# Antibody mutations against a DUF3107 protein

The target is a DUF3107 domain-containing protein from Actinomycetota: MEVRIGVQHSPRELSLETKESQDAVLQAFKDAGTGDGLLALSDDRGRSVVVPVEKVLYLEFSGDGARRVGFGES

Starting Fv, with heavy (HC) and light (LC) chains each numbered sequentially: VH: EVQLVESGGGLVQPGGSLRLSCATSGFTFSDYDMSWVRQPPGKALEWLGFIRSKAYGETTEYSASVKGRFSISRDNSQSILYLQMNTLRAEDSATYYCAREHVKKGYFDYWGQGTSVTVSS VL: DIVMTQSPSSLAVSAGEKVTMSCKSSQSLYSDESVGYYVAWYQQKPGQSPKLLIYWASYRYSGVPDRFTGSGSGTDFTLTINGVQAEDLAVYYCKQHLEGNTFGGGTKLELK

This is the structural model for those sequences.
Amino acid sequence: MEVRIGVQHSPRELSLETKESQDAVLQAFKDAGTGDGLLALSDDRGRSVVVPVEKVLYLEFSGDGARRVGFGES
Amino acid sequence: EVQLVESGGGLVQPGGSLRLSCATSGFTFSDYDMSWVRQPPGKALEWLGFIRSKAYGETTEYSASVKGRFSISRDNSQSILYLQMNTLRAEDSATYYCAREHVKKGYFDYWGQGTSVTVSS
Amino acid sequence: DIVMTQSPSSLAVSAGEKVTMSCKSSQSLYSDESVGYYVAWYQQKPGQSPKLLIYWASYRYSGVPDRFTGSGSGTDFTLTINGVQAEDLAVYYCKQHLEGNTFGGGTKLELK
């Protein structure tokens, strides 16, 4: 599954391939918001993508059940 | 409470072998990457390598200084990390630490107390 | 391989003073695939194991006093102690984790 991350004040999206479910990624976002404020995800090669949750505009999921989830003000 | 306890250090002759253990408790060991770090007396910390968590296939990576001589393994059922050291040299004399690594953020948040290895004739 | 260079190698200050120490990497620790920098700071008091202070350049680990501040970007990073206390006497190490892991040589903090 590909996850695309819209970043505040950035002209480009971040992206990664993950084996985690959409719900697991959304839960990680929620948990980061109540934790240290860093969304941390790993790709299927073990590389990490780390983004301050306050800078995330949306998460977009591709594949079966594709959708976009928006957050906060832009 | 998270604990890491190294053991197996001691005196060994050049060319010899030694296996260090790091017993862990207080966390789900298989969910974490684990690293070995050494420190010669009075000198800086040196990362030696890591082993990935179960979810990432427990693959290993080593620093150039020890690659081919040292190997890292783990026993997730007993929550023990190992460092097998072969072809030991005088420059391998150090205190050896195990450290728990955050899988995604890459920091070492818990360290053991260290075990001393001396390579001497 | 990424080299981490710390300066100064040692410094002595009076209690209550502000201390700043430098960590420079041989290449940028920013990745286009994240937002932030792949650097952490560790404290090692005499006779003790290292302890995590700062991660991701500027995030304070749980329980670390707010007098410790990490900052910097690109290849240049600093650790600042605002109002040094006696228990802060230690060697401080930066570490990159963008490609493998590499520690700097350390900065030893002493009281005058």
């Amino acid at each position: 599954m590909e996850v695309r991350i819209g970043v505040q004040h950035s002209p480009r999206e971040l992206s990664l391939e993950t084996k985690e479910s959409q719900d697991a990624v959304l839960q990680a976002f929620k948990d980061a918001g109540t934790g240290d404020g860093l969304l941390a995800l790993s790709d299927d090669r073990g590389r990490s993508v780390v983004v301050p949750v306050e800078k995330v505009l949306y998460l977009e999921f591709s594949g079966d059940g594709a959708r976009r989830v928006g957050f906060g003000e832009s | 409470e998270v604990q890491l306890v190294e053991s197996g250090g001691g005196l060994v002759q050049p060319g010899g072998s030694l296996r260090l253990s790091c017993a862990t408790s207080g966390f789900t060991f298989s969910d974490y990457d684990m690293s070995w770090v050494r420190q010669p007396p009075g000198k800086a910390l040196e990362w030696l390598g890591f082993i990935r968590s179960k979810a990432y296939g427990e693959t290993t990576e080593y620093s150039a200084s020890v690659k081919g001589r040292f190997s890292i393994s783990r026993d997730n059922s007993q929550s023990i990390l190992y460092l097998q050291m072969n072809t030991l040299r005088a420059e391998d004399s150090a205190t050896y630490y195990c450290a728990r690594e955050h899988v995604k953020k890459g920091y070492f948040d818990y360290w053991g107390q260290g075990t001393s290895v001396t390579v001497s004739s | 391989d990424i080299v981490m260079t710390q300066s100064p190698s040692s410094l002595a200050v009076s209690a209550g003073e502000k201390v700043t120490m430098s960590c420079k990497s041989s290449q940028s620790l920013y990745s286009d695939e994240s937002v932030g920098y792949y650097v952490a700071w560790y404290q090692q008091k005499p006779g003790q194991s290292p302890k995590l202070l700062i991660y991701w350049a500027s995030y304070r680990y749980s329980g670390v006093p707010d007098r410790f501040t990490g900052s910097g970007s690109g290849t240049d990073f600093t650790l600042t102690i605002n109002g040094v206390q006696a228990e802060d006497l230690a060697v401080y190490y930066c570490k990159q984790h963008l490609e493998g892991n590499t520690f700097g040589g350390g900065t030893k903090l002493e009281l005058k």

All structures and outcomes here are model predictions rather than experimental findings.

## Mutant 1

What does LC E33V/W56I do in CDR-L1 and CDR-L2?

Result: The pair is computed to be unfavorable, so the starting design remains the current lead. LC E33 forms a salt bridge with target R47, and LC W56 covers target L38 and V50. Losing charge or aromatic surface may be responsible, but the mutant has no reliable placement.

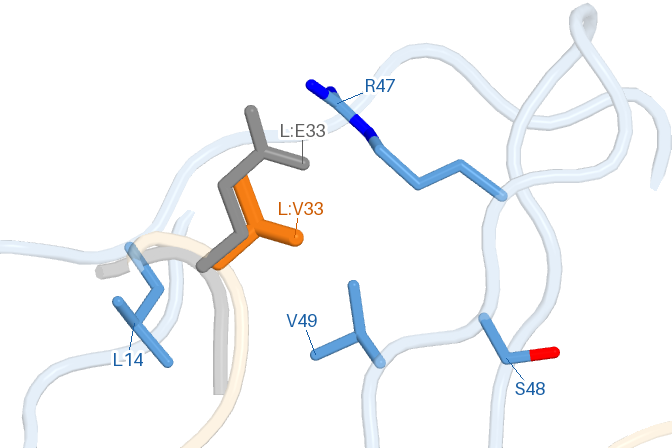
LC E33V near target R47 and V49, with the old side chain gray, the new one orange and target residues blue. These views use one predicted model apiece and draw its polar contacts as dashes; the text goes by what most predictions agree on, which may be fewer bonds.

## Mutant 2

How does HC K104Y fare with LC Y30F/V35I/Y38S?

Result: The modelled interaction gets much weaker. HC K104, in CDR-H3, pairs with target E20, a salt bridge that tyrosine cannot make. The three CDR-L1 mutations may also contribute, and the new contacts are uncertain.

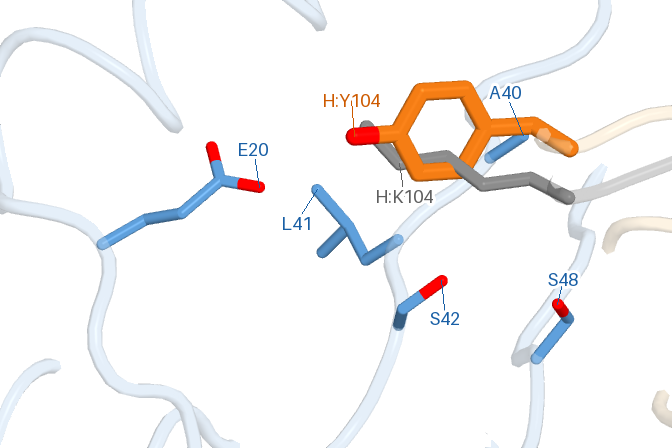
HC K104Y overlaid on the current lead's pose, near target E20, A40 and L41.

## Mutant 3

What follows from the framework mutation LC Y55K?

Result: It is computed to be unfavorable. The tyrosine hydrogen-bonds to target D36 and rests against D36 and L38. Lysine could in principle pair with the aspartate, yet no dependable pose emerges, suggesting that charge cannot replace the ring's fit.

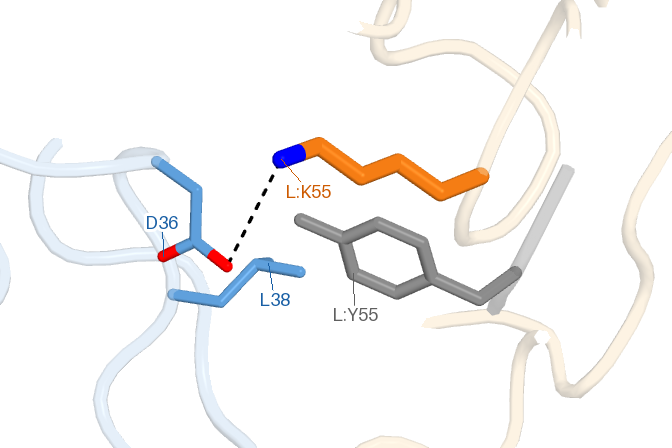
LC Y55K beside target D36 and L38.

## Mutant 4

What happens when HC K105R joins LC E33R/Y38A/Y59D?

Result: The set is computed to be strongly unfavorable. It alters the salt bridges from HC K105 to target D36 and from LC E33 to target R47. It also puts an acid where LC Y59 meets hydrophobic target L38. With the pose unresolved, any of these could matter.

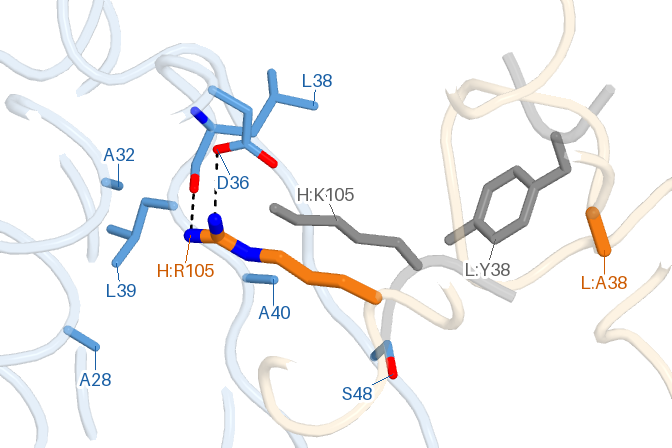
HC K105R and LC Y38A with target D36, A40 and S48.

## Mutant 5

How does HC Y56N/K105Y perform with LC S31T/S34R?

Result: The modelled interaction becomes far weaker. In the current lead, HC Y56 hydrogen-bonds to target S42, HC K105 pairs with target D36, and LC S34 bonds to the backbone of target V50. Disrupting this polar network is a plausible cause, though the mutant's geometry is unclear.

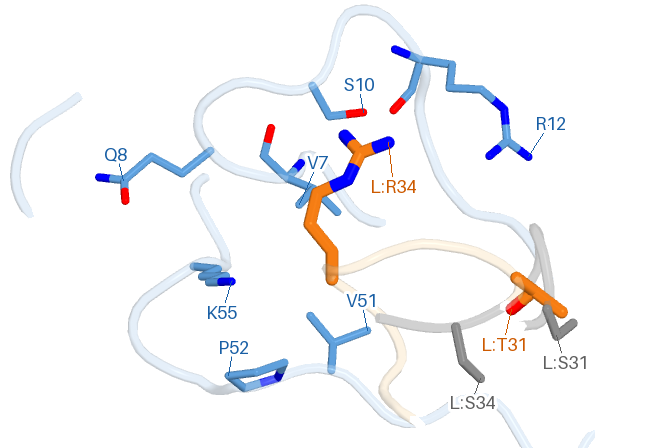
LC S31T/S34R overlaid on the current lead's pose, near target V7, R12 and P52.

## Mutant 6

What comes of the aromatic mutations HC V103W and LC D32Y?

Result: Together they are computed to be highly unfavorable. HC V103 only grazes target S48, as LC D32 does target L14. Such faint contacts do not explain the loss, and the mutant cannot be placed with confidence.

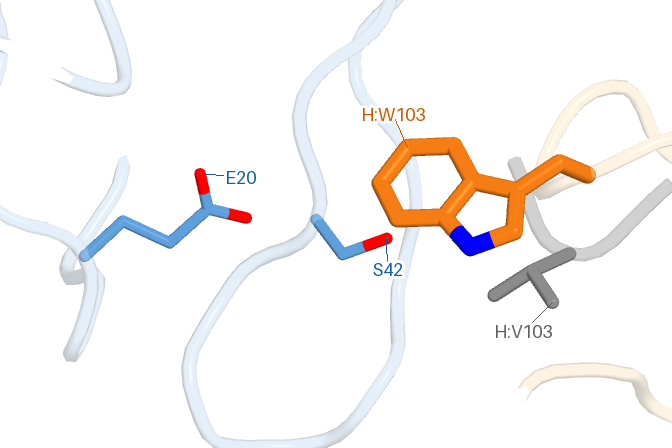
HC V103W superimposed on the current lead's pose, with target E20 and S42.

## Mutant 7

What is the effect of LC D32G/E33M/S34E/Y55I?

Result: The modelled interaction gets much weaker. The side chains that bond to target R47, D36 and the V50 backbone are all replaced. Glutamate and isoleucine lack the donor hydroxyls of serine and tyrosine, which may be why no clear pose appears.

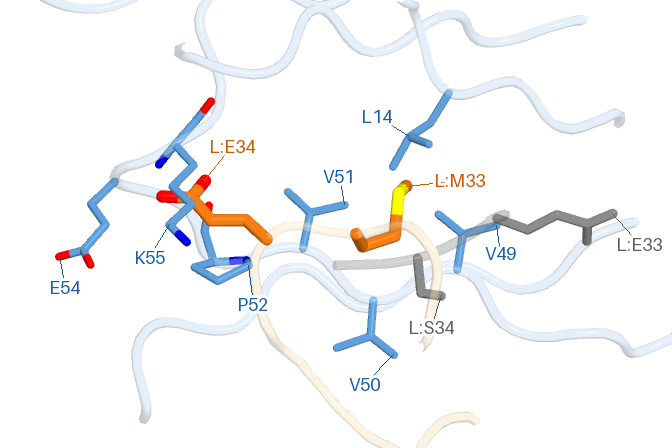
LC E33M/S34E laid onto the current lead's pose, near target V49, V50 and P52.

## Mutant 8

What does HC K104Y do alone?

Result: This single mutation is computed to be strongly unfavorable. The lysine lies along target A40 and L41, pairs with E20, and bonds through its backbone to S48. A rigid, neutral ring probably cannot replace that flexible, charged chain, although its own contacts are uncertain.

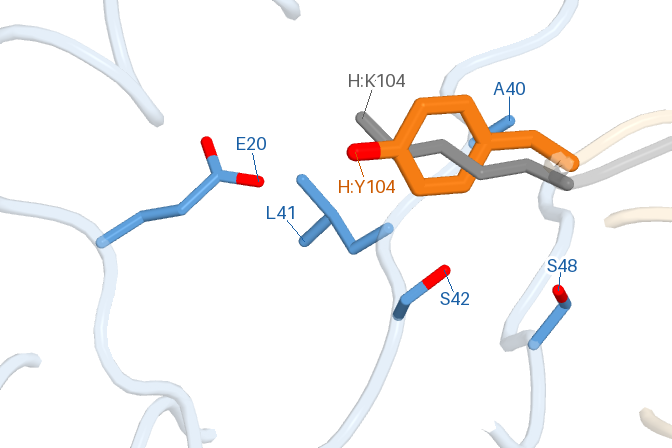
HC K104Y overlaid on the current lead's pose, among target E20, A40, L41 and S48.

## Mutant 9

How does LC S34Y fare in CDR-L1?

Result: The modelled interaction weakens sharply. Serine sits against target V50 and hydrogen-bonds to its backbone. Tyrosine holds its hydroxyl much farther out and may be too large for this close approach. The mutant yields no trustworthy pose.

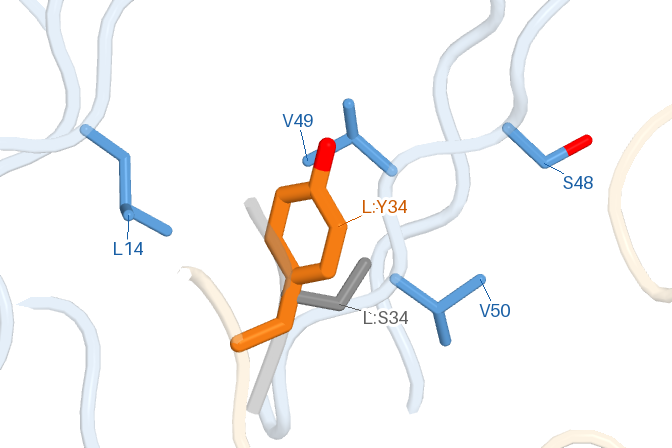
LC S34Y beside target S48, V49 and V50.

## Mutant 10

What happens with HC R52H and LC S34H/W56Y/Y59F?

Result: The combination is computed to be very unfavorable. HC R52 hydrogen-bonds to the backbone of target G46, which histidine may not reach. A ring again replaces LC S34, and the CDR-L2 aromatics over target L38 shrink. The effects cannot be separated, and the binding geometry is unresolved.

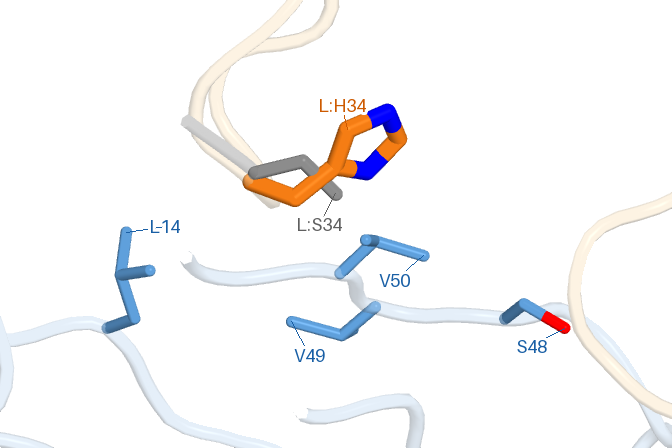
LC S34H near target L14, V49 and V50.

## Mutant 11

What does LC S34Y/Y55V do?

Result: The modelled interaction gets weaker. The mutations replace the side chains that hydrogen-bond to target V50 and D36. The loss is milder than with LC S34Y alone, a difference left unexplained without a reliable pose.

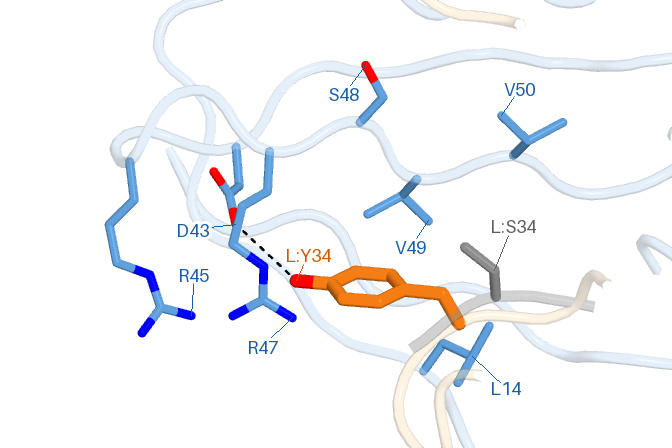
LC S34Y with target R47, S48, V49 and V50.

## Mutant 12

How does LC E33R/V35I perform?

Result: The pair is computed to be favorable and becomes the current lead. LC I35 keeps valine's backbone bond to target V50 and its packing against V7, V51 and P52, while also reaching L14. LC R33 loses the salt bridge but lies against target R47 despite their like charges. Fuller hydrophobic packing may outweigh the repulsion, though neither mutation is tested alone.

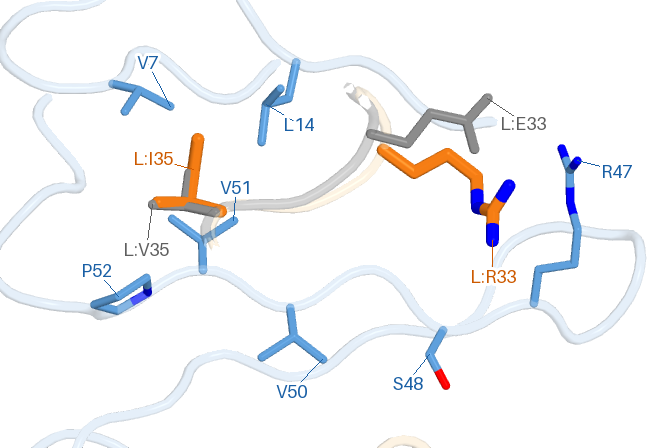
LC E33R/V35I with target V7, L14, R47 and V51.

## Mutant 13

What follows from HC R52N/G106L with LC Y38R/Y59R?

Result: The modelled interaction is far weaker. In the current lead, LC Y38 hydrogen-bonds to the backbone of target S48, and LC Y59 leans on target L38. Arginines may suit these sites poorly, but the HC mutations could also contribute, and the new arrangement is uncertain.

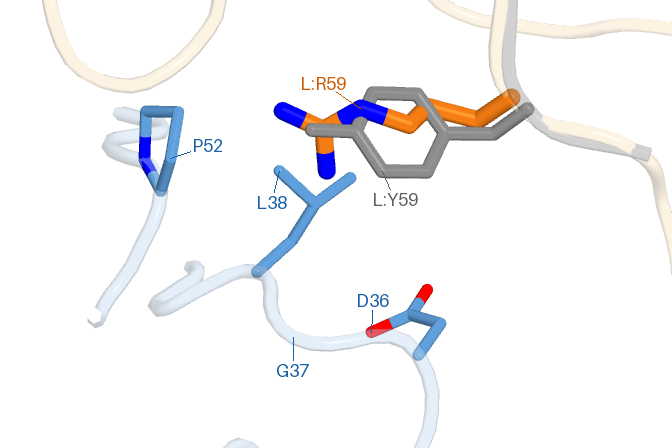
LC Y59R superimposed on the current lead's pose, near target D36, L38 and P52.

## Mutant 14

What comes of HC A55I/K104G with LC D32V/S34A?

Result: The set is computed to be strongly unfavorable. Glycine removes the HC side chain that pairs with target E20, and alanine removes the LC hydroxyl that bonds to target V50. Either loss could explain why the mutant finds no convincing placement.

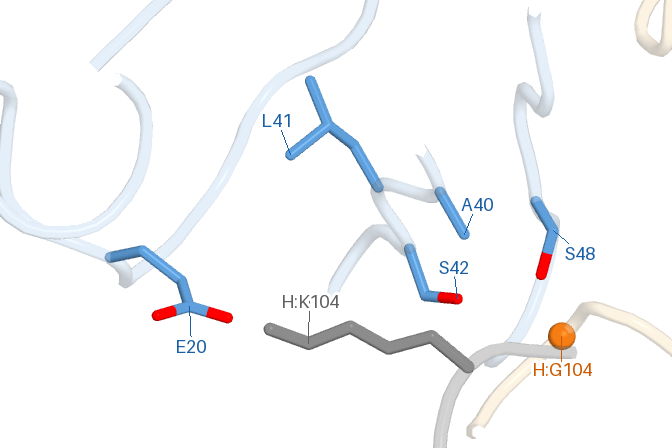
HC K104G near target E20, A40 and L41.

## Mutant 15

What happens when HC D33F joins LC Y30S/D32E/R33I?

Result: The modelled interaction gets stronger, and all four mutations carry forward. LC I33 packs against target R47 and V49 without arginine's like charge, a plausible but unisolated source of the gain. HC F33 newly brushes target G46. LC E32 stays marginal near target R12 and L14, and LC position 30 still makes no lasting contact.

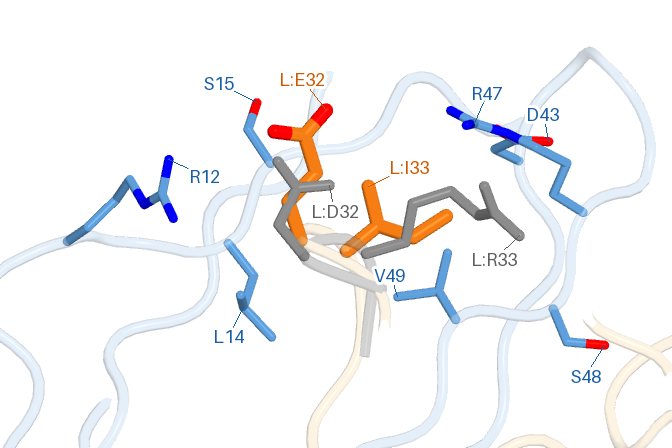
LC D32E/R33I with target R12, L14, R47 and V49.

## Mutant 16

What does HC H102N do in CDR-H3?

Result: It is computed to be favorable and joins the current lead. Neither histidine nor asparagine steadily contacts the target. Elsewhere, HC Y56 regains its hydrogen bond to target S42, and HC V103 settles against target G46. The effect therefore seems indirect, perhaps through loop shape.

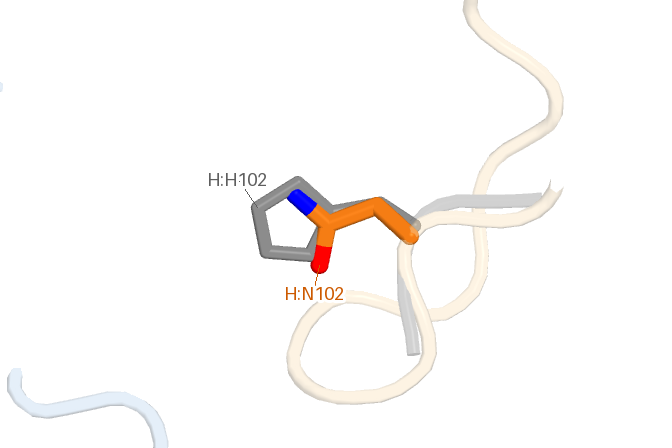
HC H102N, with no target residue close enough to draw.

## Mutant 17

How does HC R52L/A55G/K105V fare with LC Y38F?

Result: The modelled interaction gets much weaker. HC V105 gives up the salt bridge to target D36, and LC F38 still touches target S48 but cannot bond to its backbone. HC Y56 loses its hold on target K19 and S42, as HC F33 does on target G46. New backbone bonds from HC G55 to target K19 and from HC V103 to target S42 apparently do not compensate.

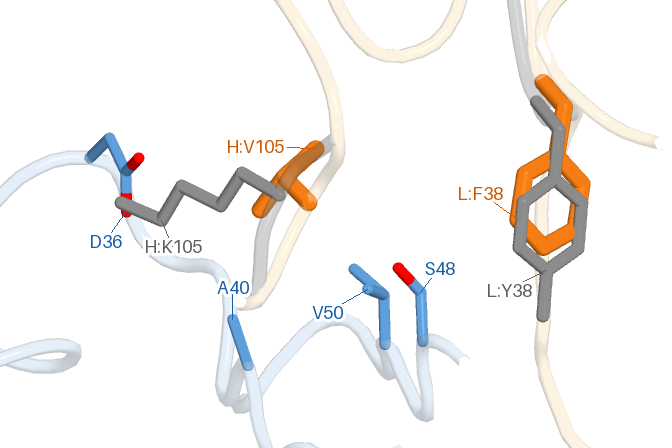
HC K105V and LC Y38F with target D36, A40, S48 and V50.

## What the predictions favor

Mutant 16 is the best design overall, with a confidently modelled interface and a predicted interaction far stronger than at the start. It carries HC D33F/H102N and LC Y30S/D32E/E33I/V35I.

Final sequence: VH: EVQLVESGGGLVQPGGSLRLSCATSGFTFSDYFMSWVRQPPGKALEWLGFIRSKAYGETTEYSASVKGRFSISRDNSQSILYLQMNTLRAEDSATYYCARENVKKGYFDYWGQGTSVTVSS VL: DIVMTQSPSSLAVSAGEKVTMSCKSSQSLSSEISIGYYVAWYQQKPGQSPKLLIYWASYRYSGVPDRFTGSGSGTDFTLTINGVQAEDLAVYYCKQHLEGNTFGGGTKLELK

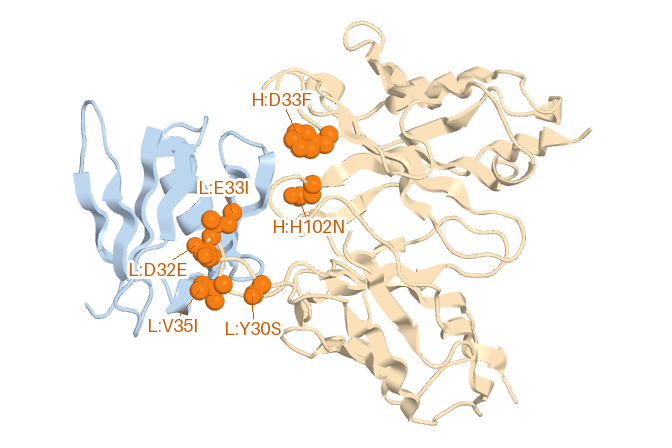
The final complex, with the target pale blue, the binder pale orange and side chains that differ from the start as orange spheres.

The predictions favor a CDR-L1 that follows the target strand around S48 to V50, with hydrogen bonds from a small LC S34, the LC Y38 hydroxyl and the LC I35 backbone. Isoleucines at LC 33 and 35 supply hydrophobic packing, although each arrives alongside other mutations. The salt bridge to target R47 appears dispensable.

They also favor lysines at HC 104 and 105, facing target E20 and D36, and tyrosine at HC 56 beside target S42. Aromatic LC Y55, W56 and Y59 cover target L38, while asparagine at HC 102 seems to help indirectly.

The clearest mutations to avoid, each predicted to be unfavorable alone, are HC K104Y, LC S34Y and LC Y55K. More broadly, the predictions favor keeping these charged, small polar and aromatic anchors while refining the packing around them.